The target is the RNA-binding protein KhpA from Actinomycetota.

Target sequence, possibly a single domain: MSEDENISHAEELLVYLITQIVDDKDSVEIEIEESDTKLSMVARVANDDMGRVIGKRGRVANSIRDLVRAAAHKDGIEVEVDFDG

Starting antibody Fv, numbered sequentially along each chain: VH: QVQLVESGGGVVRPGRSLRLSCAASGFAFSRSSMNWVRQAPGKGLEWVAYIKRDSSEKYYRDSVKGRFTISRDDSKNTLYLQMNSLRTEDTAVYYCARVGPALGKVGIRYNGLDVWGLGTTVTVSS VL: DIVMTQSPLSLSVTPGEPASISCRSSQSLLSNRGRNYLDWYLQKPGHSPQLLIYLASNRASGVPDRFSGSGSGTEYTLKISRVEAEDVGVYYCMQNIRDRATFGQGTKLEIK

The two are predicted to dock like this:
């Protein structure tokens, strides 16, 4: 039986940050691929929310990446976060 | 329906090259990491190569490193394996397999080789 | 590379009886986040492999609940609570904890 997995701090933080920034929470989809030392996440948002998530000159996206990497550091995991549809 | 179909196998002499293709349909190919797995006649499964969904990472079993190259063309929904300097021990059925999606607590988690092709046969002999 | 060792390499089971297959890894497959990076696959005669279990204990879609996976660290077990004729084939464990995956050598299951 599929047990819901332990959710890393990086995954929880990413979901929280995205859902607090977007207008259309229902269109948010997070795609995750993980190994022992690596976590790859792609956040997909509604087109009208993309500008909000990226921010001017990418500043919001980069801030999200930095915070998520800091959260992942506790678990010794290298994280990548991408934003796209 | 989700499907993977390999092609490009054949009979070749040692030292020659072959290029295998794996055509994907029925799913968003660009969202899945992909693998090649082979099986020599009468033997078990042997992982060959991996390519990440964005092609930024590629890994190979040691015995093929430097001779085989995995690649993908997302515009054609096709995975490739270029096999150079073939040896008799490379004789096998070659399968492509996707790392498939499963619902998790926070989204879609990609684990497990959930879809396999039917295989294409490579025979390397003198 | 991480060596995966299965036992037994062959077993013969009376229909309706349980079966158990072990897989041992040369290194821990347990991450510091609590995931065990171990899959189980079945290859039925004449067919491509199919995923049974991922992350040690999660059944893949469409897999009957008579199949269960357990274990942690370096030791893992696949159990079939009541073997049926359709369960015949070769069972493989596979680790995918880091860059390069490796399979066990396979366990052939036959019906007595």
């Amino acid at each position: 039986m599929s047990e819901d997995e332990n959710i890393s701090h990086a995954e929880e933080l990413l979901v929280y940050l995205i859902t607090q920034i977007v207008d259309d929470k229902d269109s948010v989809e997070i795609e995750i691929e993980e190994s022992d030392t690596k976590l790859s996440m792609v956040a997909r948002v509604a087109n009208d929310d993309m500008g909000r998530v990226i921010g001017k000159r990418g500043r919001v996206a980069n801030s999200i990446r930095d915070l998520v990497r800091a959260a992942a550091h506790k678990d010794g995991i290298e994280v990548e976060v991408d934003f796209d549809g | 329906q989700v499907q993977l179909v390999e092609s490009g196998g054949g009979v070749v002499r040692p030292g020659r090259s072959l290029r295998l293709s794996c055509a994907a349909s029925g799913f968003a190919f660009s969202r899945s990491s992909m693998n090649w797995v082979r099986q020599a006649p009468g033997k078990g499964l042997e992982w060959v190569a991996y390519i990440k969904r964005d092609s930024s990472e590629k890994y190979y079993r040691d015995s093929v490193k430097g001779r085989f190259t995995i690649s993908r063309d997302d515009s054609k929904n096709t995975l490739y394996l270029q096999m150079n300097s073939l040896r008799t021990e490379d004789t096998a059925v070659y399968y492509c397999a996707r790392v498939g999606p499963a619902l998790g607590k926070v989204g879609i988690r990609y684990n497990g080789l959930d879809v396999w092709g039917l295989g294409t046969t490579v025979t390397v002999s003198s | 590379d991480i060596v995966m060792t299965q036992s037994p390499l062959s077993l013969s089971v009376t229909p309706g009886e349980p079966a158990s297959i072990s897989c041992r890894s040369s290194q821990s497959l347990l991450s510091n986040r609590g995931r065990n990076y171990l899959d189980w696959y079945l290859q039925k005669p004449g067919h491509s492999p199919q995923l049974l279990i991922y992350l040690a204990s999660n059944r893949a879609s469409g897999v009957p609940d008579r199949f269960s996976g357990s274990g942690s660290g370096t030791e893992y077990t696949l159990k079939i609570s009541r073997v049926e004729a359709e369960d015949v084939g070769v069972y493989y464990c596979m680790q995918n904890i880091r860059d390069r995956a490796t399979f066990g050598q396979g366990t052939k299951l036959e019906i007595k």

All structures and binding outcomes here are computed predictions, not assay results.

## Design 1

Q: Does heavy-chain R53W+V106N compromise recognition of the target?

A: Yes, predicted recognition is severely compromised. In the starting design, our incumbent, R53 hydrogen-bonds to target E31 and S40, while V106 rests against target I7, V15 and I32. The variant cannot be placed reliably, so its contacts are unknown and neither substitution can be singled out.

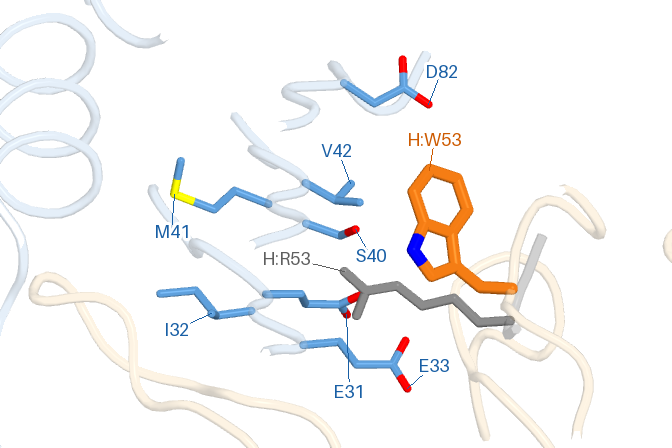
Heavy-chain R53W near target E31 and S40, with the old side chain gray, the new one orange and target residues blue. Only one of the repeated predictions is pictured each time, with dashes for its possible hydrogen bonds; the text goes by what most predictions agree on, which may be fewer bonds.

## Design 2

Q: Good or bad for binding: heavy-chain R53W+P101K?

A: Very bad, by prediction. P101 had no stable target contact to lose, and again no dependable complex emerges. Both designs so far replace R53, hinting that tryptophan cannot reproduce arginine's hydrogen bonds, though each carries a second substitution.

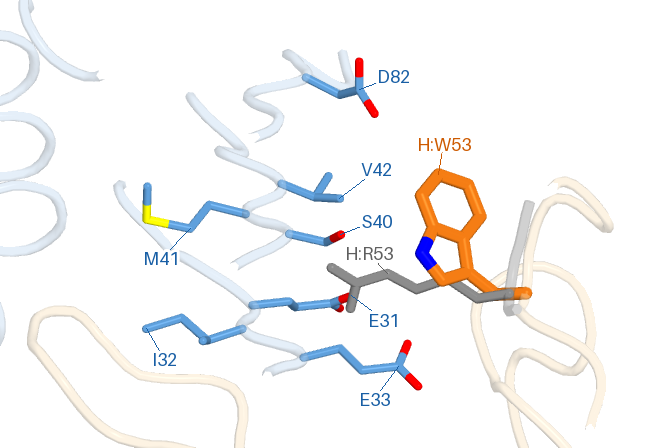
Heavy-chain R53W beside target E31, E33 and S40.

## Design 3

Q: Where does heavy-chain V99K+G104T+V106N belong: stronger binder, weaker binder, or no change?

A: A much weaker predicted binder. V99 and G104 only graze target E33 and E5, respectively, whereas V106 covers a hydrophobic patch. Without a trustworthy model of the variant's complex, the cause stays open.

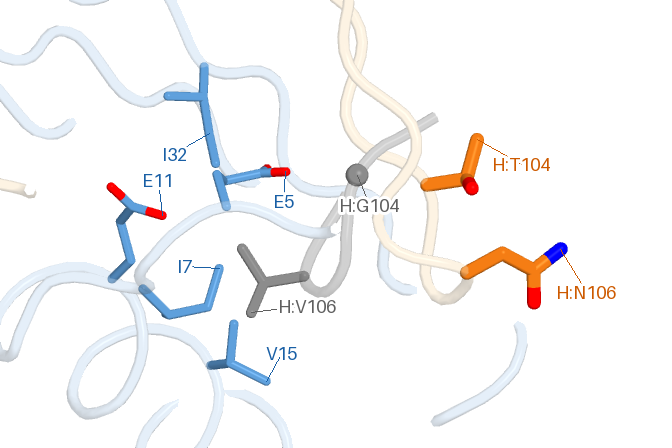
Heavy-chain G104T+V106N overlaid on the incumbent's pose, near target E5, I7, V15 and I32.

## Design 4

Q: Is recognition compromised by heavy-chain L103K+V106N+N111I?

A: No, predicted recognition improves, and this becomes the incumbent. N106 keeps contact with target V15 and hydrogen-bonds to target E11, while its backbone pairs with that of target I30. Positions 103 and 111 make little or no contact before or after. Light-chain D99 gains a salt bridge to target K38, and heavy-chain R31 loses one to target E29. Asparagine is thus acceptable at 106 in this setting, though the three substitutions share the credit.

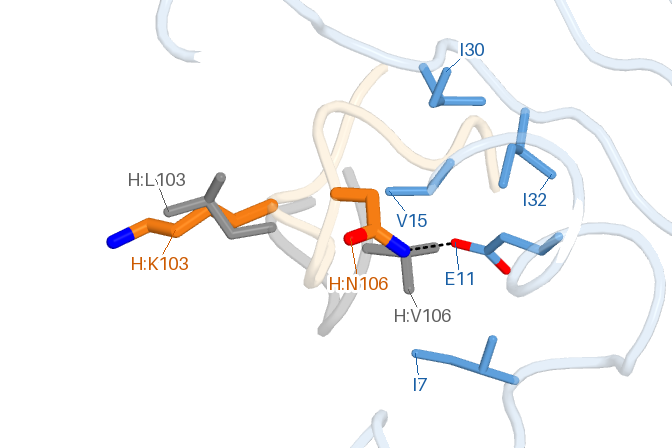
Heavy-chain L103K+V106N with target E11, V15 and I30.

## Design 5

Q: Is heavy-chain G107I good or bad for binding?

A: Good, in the model, and it is carried forward. Glycine only brushed target E29 and I30. Isoleucine reaches target I7, V15 and I32, the patch V106 once covered. Burying this greasy surface probably outweighs the loss of heavy-chain K105's packing. Meanwhile, heavy-chain N106 trades its hydrogen bond with target E11 for one to the backbone of target V28.

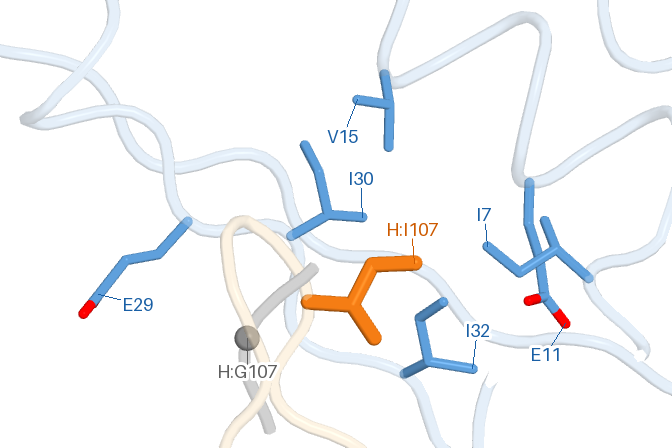
Heavy-chain G107I with target I7, V15 and I32.

## Design 6

Q: Stronger binder, weaker binder, or no change: which bin takes heavy-chain P101K?

A: Weaker binder, by a wide computed margin. Unlike proline, lysine forms a salt bridge with target E31. However, heavy-chain R53 releases the backbone of target E31 and S40 and pairs with target E33 instead. That exchange, or losing proline's rigidity, may cost more than the new bridges return.

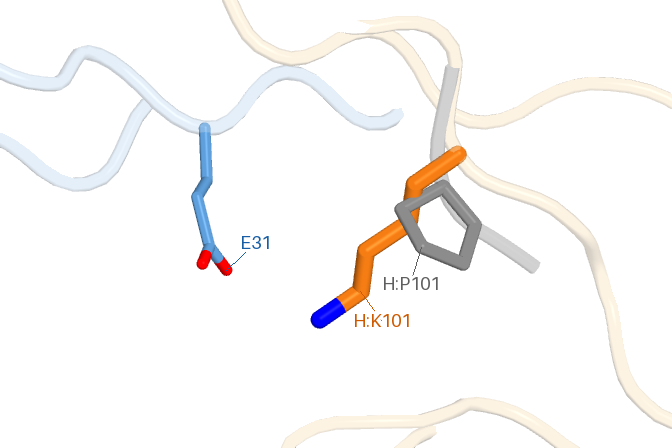
Heavy-chain P101K with target E31.

## Design 7

Q: Does heavy-chain V99K+A102E compromise recognition?

A: No, modelled recognition improves, and both substitutions join the incumbent. Where valine scarcely reached target E33, K99 lies against it and forms a salt bridge. Position 102 has no lasting contact either way. The new charge pair is the likely explanation, although V99K is not tested alone.

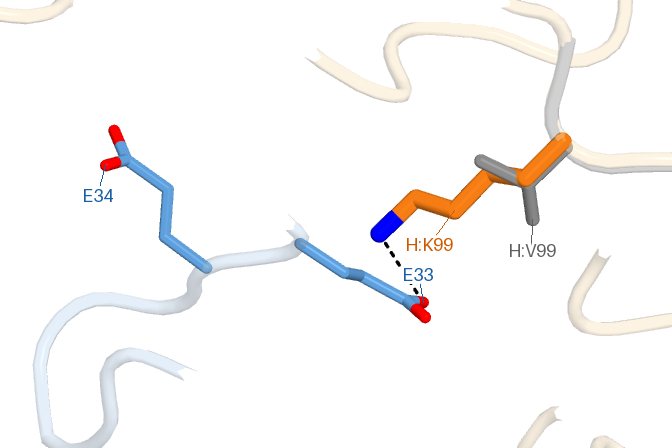
Heavy-chain V99K with target E33 and E34.

## Design 8

Q: Good or bad for binding: heavy-chain R31S+Y110H?

A: Predicted to be very bad. Serine gives up R31's salt bridge to target E31 and most of its contact with target R44. H110 preserves tyrosine's hydrogen bonds to target E31 and I32, but its packing shifts from E31 to E33. Heavy-chain R53 also loses its bonds to the target backbone. Either substitution could be responsible.

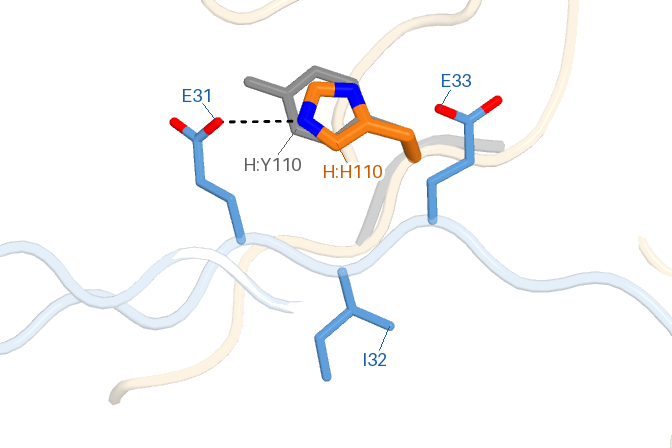
Heavy-chain Y110H with target E31, I32 and E33.

## Design 9

Q: How would you sort heavy-chain R31G: stronger binder, weaker binder, or no change?

A: A far weaker binder, as computed. Glycine removes the salt bridge to target E31 and nearly all packing against target E31 and R44. This isolates position 31, and suggests that arginine's contacts more than repay any repulsion from target R44.

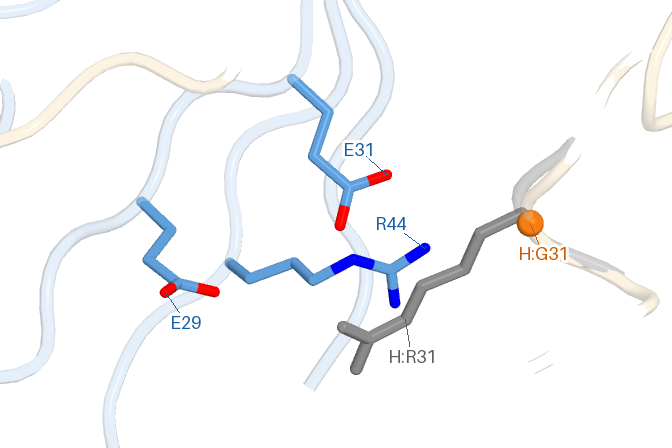
Heavy-chain R31G with target E29, E31 and R44.

## Design 10

Q: Does recognition suffer with heavy-chain R31G+S33Y+N106Y?

A: Yes, predicted recognition is compromised. R31's contacts vanish, and both heavy-chain position 33 and heavy-chain Y50 lose hydrogen bonds to target E33. Y106 retains its backbone pairing with target I30 but swaps asparagine's other hydrogen bonds for packing against target V15, T19, K25 and V28. The drop is smaller than with R31G alone, so one or both tyrosines may partly compensate.

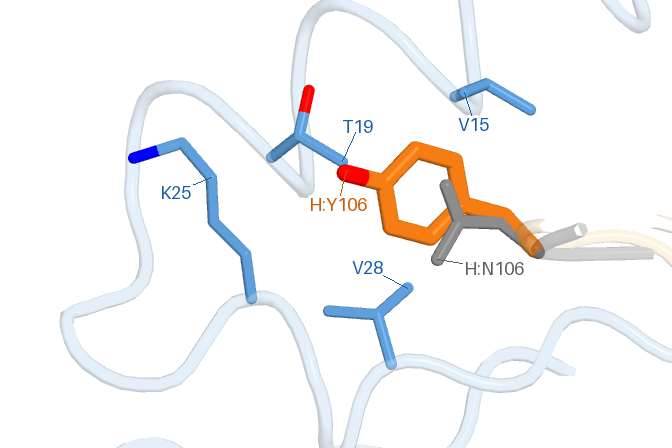
Heavy-chain N106Y with target V15, T19, K25 and V28.

## Design 11

Q: Is light-chain R35F good or bad for binding?

A: Very bad, according to the prediction. Arginine forms a salt bridge with target E34 and hydrogen-bonds to the backbone of target N6. Phenylalanine still touches N6 but can make neither bond, suggesting that bulk alone is insufficient here.

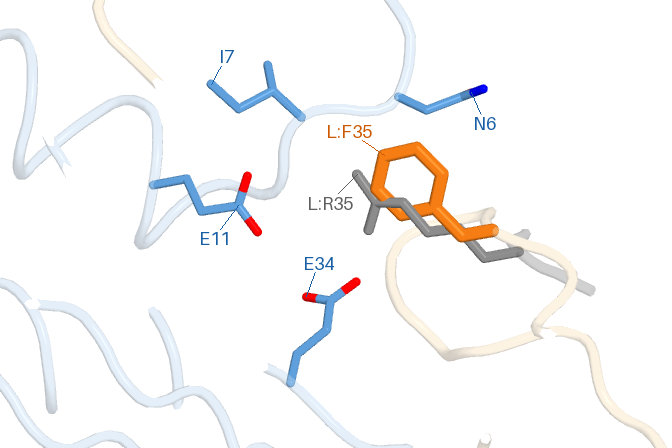
Light-chain R35F with target N6 and E34.

## Design 12

Q: Which bin for heavy-chain Y110N: stronger binder, weaker binder, or no change?

A: The expected result is a much weaker binder. Backbone pairing with target I32 survives, but the hydrogen bond and packing with target E31 disappear, and heavy-chain R53 loses its bond to that residue's backbone. Asparagine is probably too short to stand in for tyrosine.

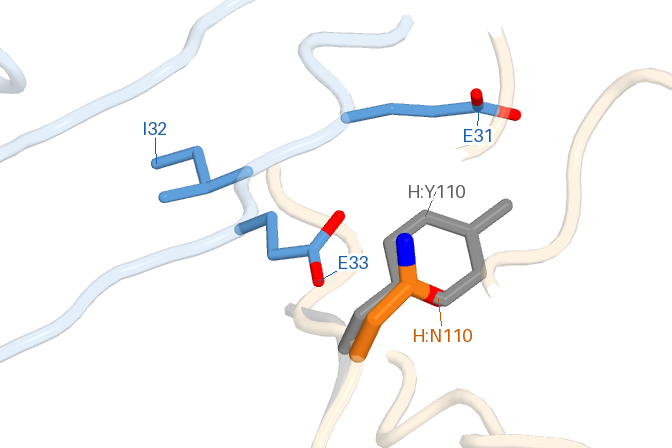
Heavy-chain Y110N with target E31, I32 and E33.

## Design 13

Q: Does heavy-chain R53H+K99N together with light-chain R35Q compromise recognition?

A: Yes, modelled recognition falls sharply. H53 lacks arginine's bonds to the backbone of target E31 and S40, N99 loses the salt bridge to target E33, and Q35 loses the one to target E34. Removing three positive charges plausibly suits this acidic surface poorly, but their separate costs are unknown.

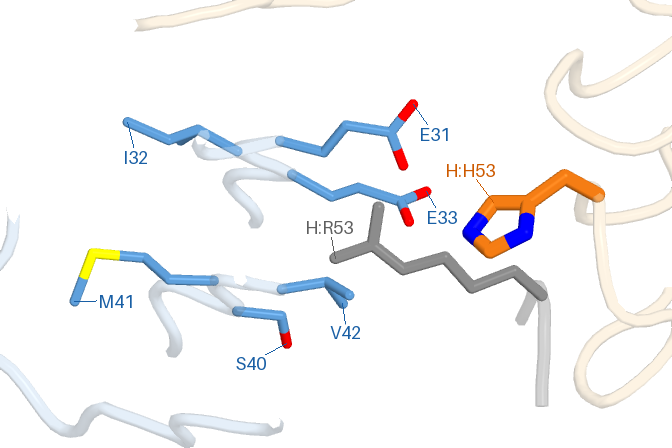
Heavy-chain R53H with target E31, E33 and S40.

## Design 14

Q: Good or bad for binding: light-chain R33M?

A: Bad, as modelled. Arginine lies against target S8 and I77 and hydrogen-bonds to the backbone of target S35. Methionine contacts target E34, L39 and I77, but its side chain cannot donate that bond, and the new packing apparently falls short of replacing it.

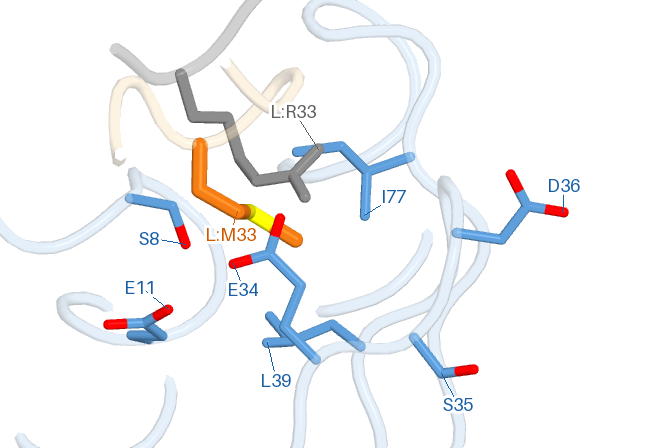
Light-chain R33M with target S8, E34, S35, L39 and I77.

## Design 15

Q: Stronger binder, weaker binder, or no change: where does heavy-chain R31K+I108G with light-chain A101P go?

A: A far weaker predicted binder. In the incumbent, R31 pairs with target E31, and I108 leans on target E29 and E31 while its backbone bonds to target I30 and I32. A101 has no stable contact. Glycine might loosen that backbone pairing, but the variant has no reliable placement, so contacts cannot settle the cause.

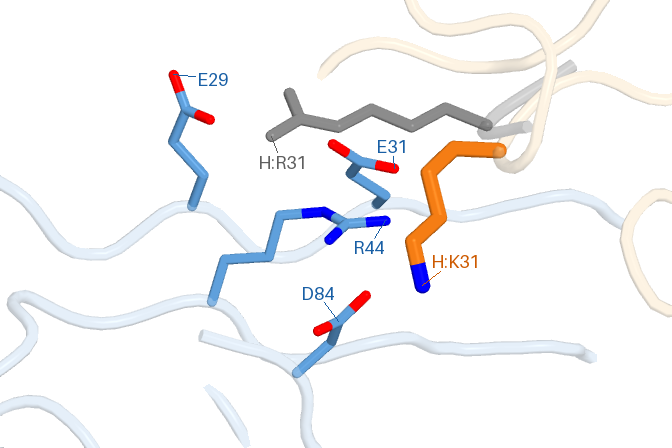
Heavy-chain R31K overlaid on the incumbent's pose, near target E29, E31 and R44.

## The final incumbent

Design 7 is the best overall, with predicted binding far better than at the start. It carries heavy-chain V99K+A102E+L103K+V106N+G107I+N111I and an unchanged light chain.

Final sequence: VH: QVQLVESGGGVVRPGRSLRLSCAASGFAFSRSSMNWVRQAPGKGLEWVAYIKRDSSEKYYRDSVKGRFTISRDDSKNTLYLQMNSLRTEDTAVYYCARKGPEKGKNIIRYIGLDVWGLGTTVTVSS VL: DIVMTQSPLSLSVTPGEPASISCRSSQSLLSNRGRNYLDWYLQKPGHSPQLLIYLASNRASGVPDRFSGSGSGTEYTLKISRVEAEDVGVYYCMQNIRDRATFGQGTKLEIK

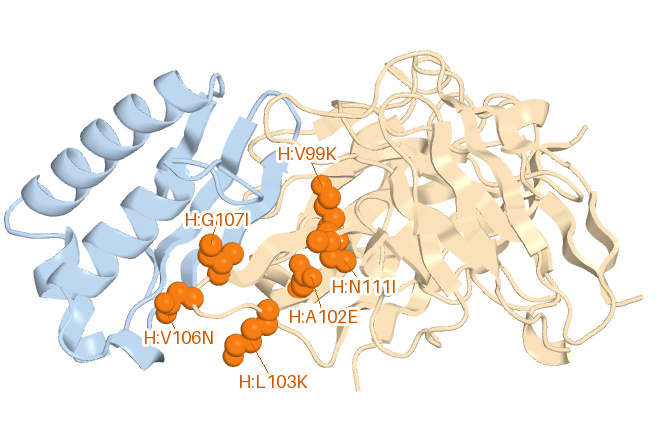
The final complex, with the target pale blue, the binder pale orange and side chains that differ from the start as orange spheres.

## What the predictions favor

The predictions favor a heavy-chain CDR3 loop whose positions 106, 108 and 110 pair backbone to backbone with the target strand at I30 and I32. Alongside, they favor hydrophobic isoleucine at heavy-chain 107 against target I7, V15 and I32, and tyrosine at heavy-chain 110 against target E31. Heavy-chain 106 can be polar, with asparagine bonding to the target backbone.

Around this core, they favor long, positive side chains facing acidic ones: heavy-chain R31 at target E31, heavy-chain K99 at target E33 and light-chain R35 at target E34. Heavy-chain R53 and light-chain R33 donate hydrogen bonds to the target backbone, although R53 is never changed alone.

The predictions argue against shortening heavy-chain R31 or Y110, and against hydrophobic replacements for light-chain R33 or R35. They also discourage adding positive charge indiscriminately: as heavy-chain P101K suggests, a new salt bridge may be a poor trade when it displaces existing hydrogen bonds.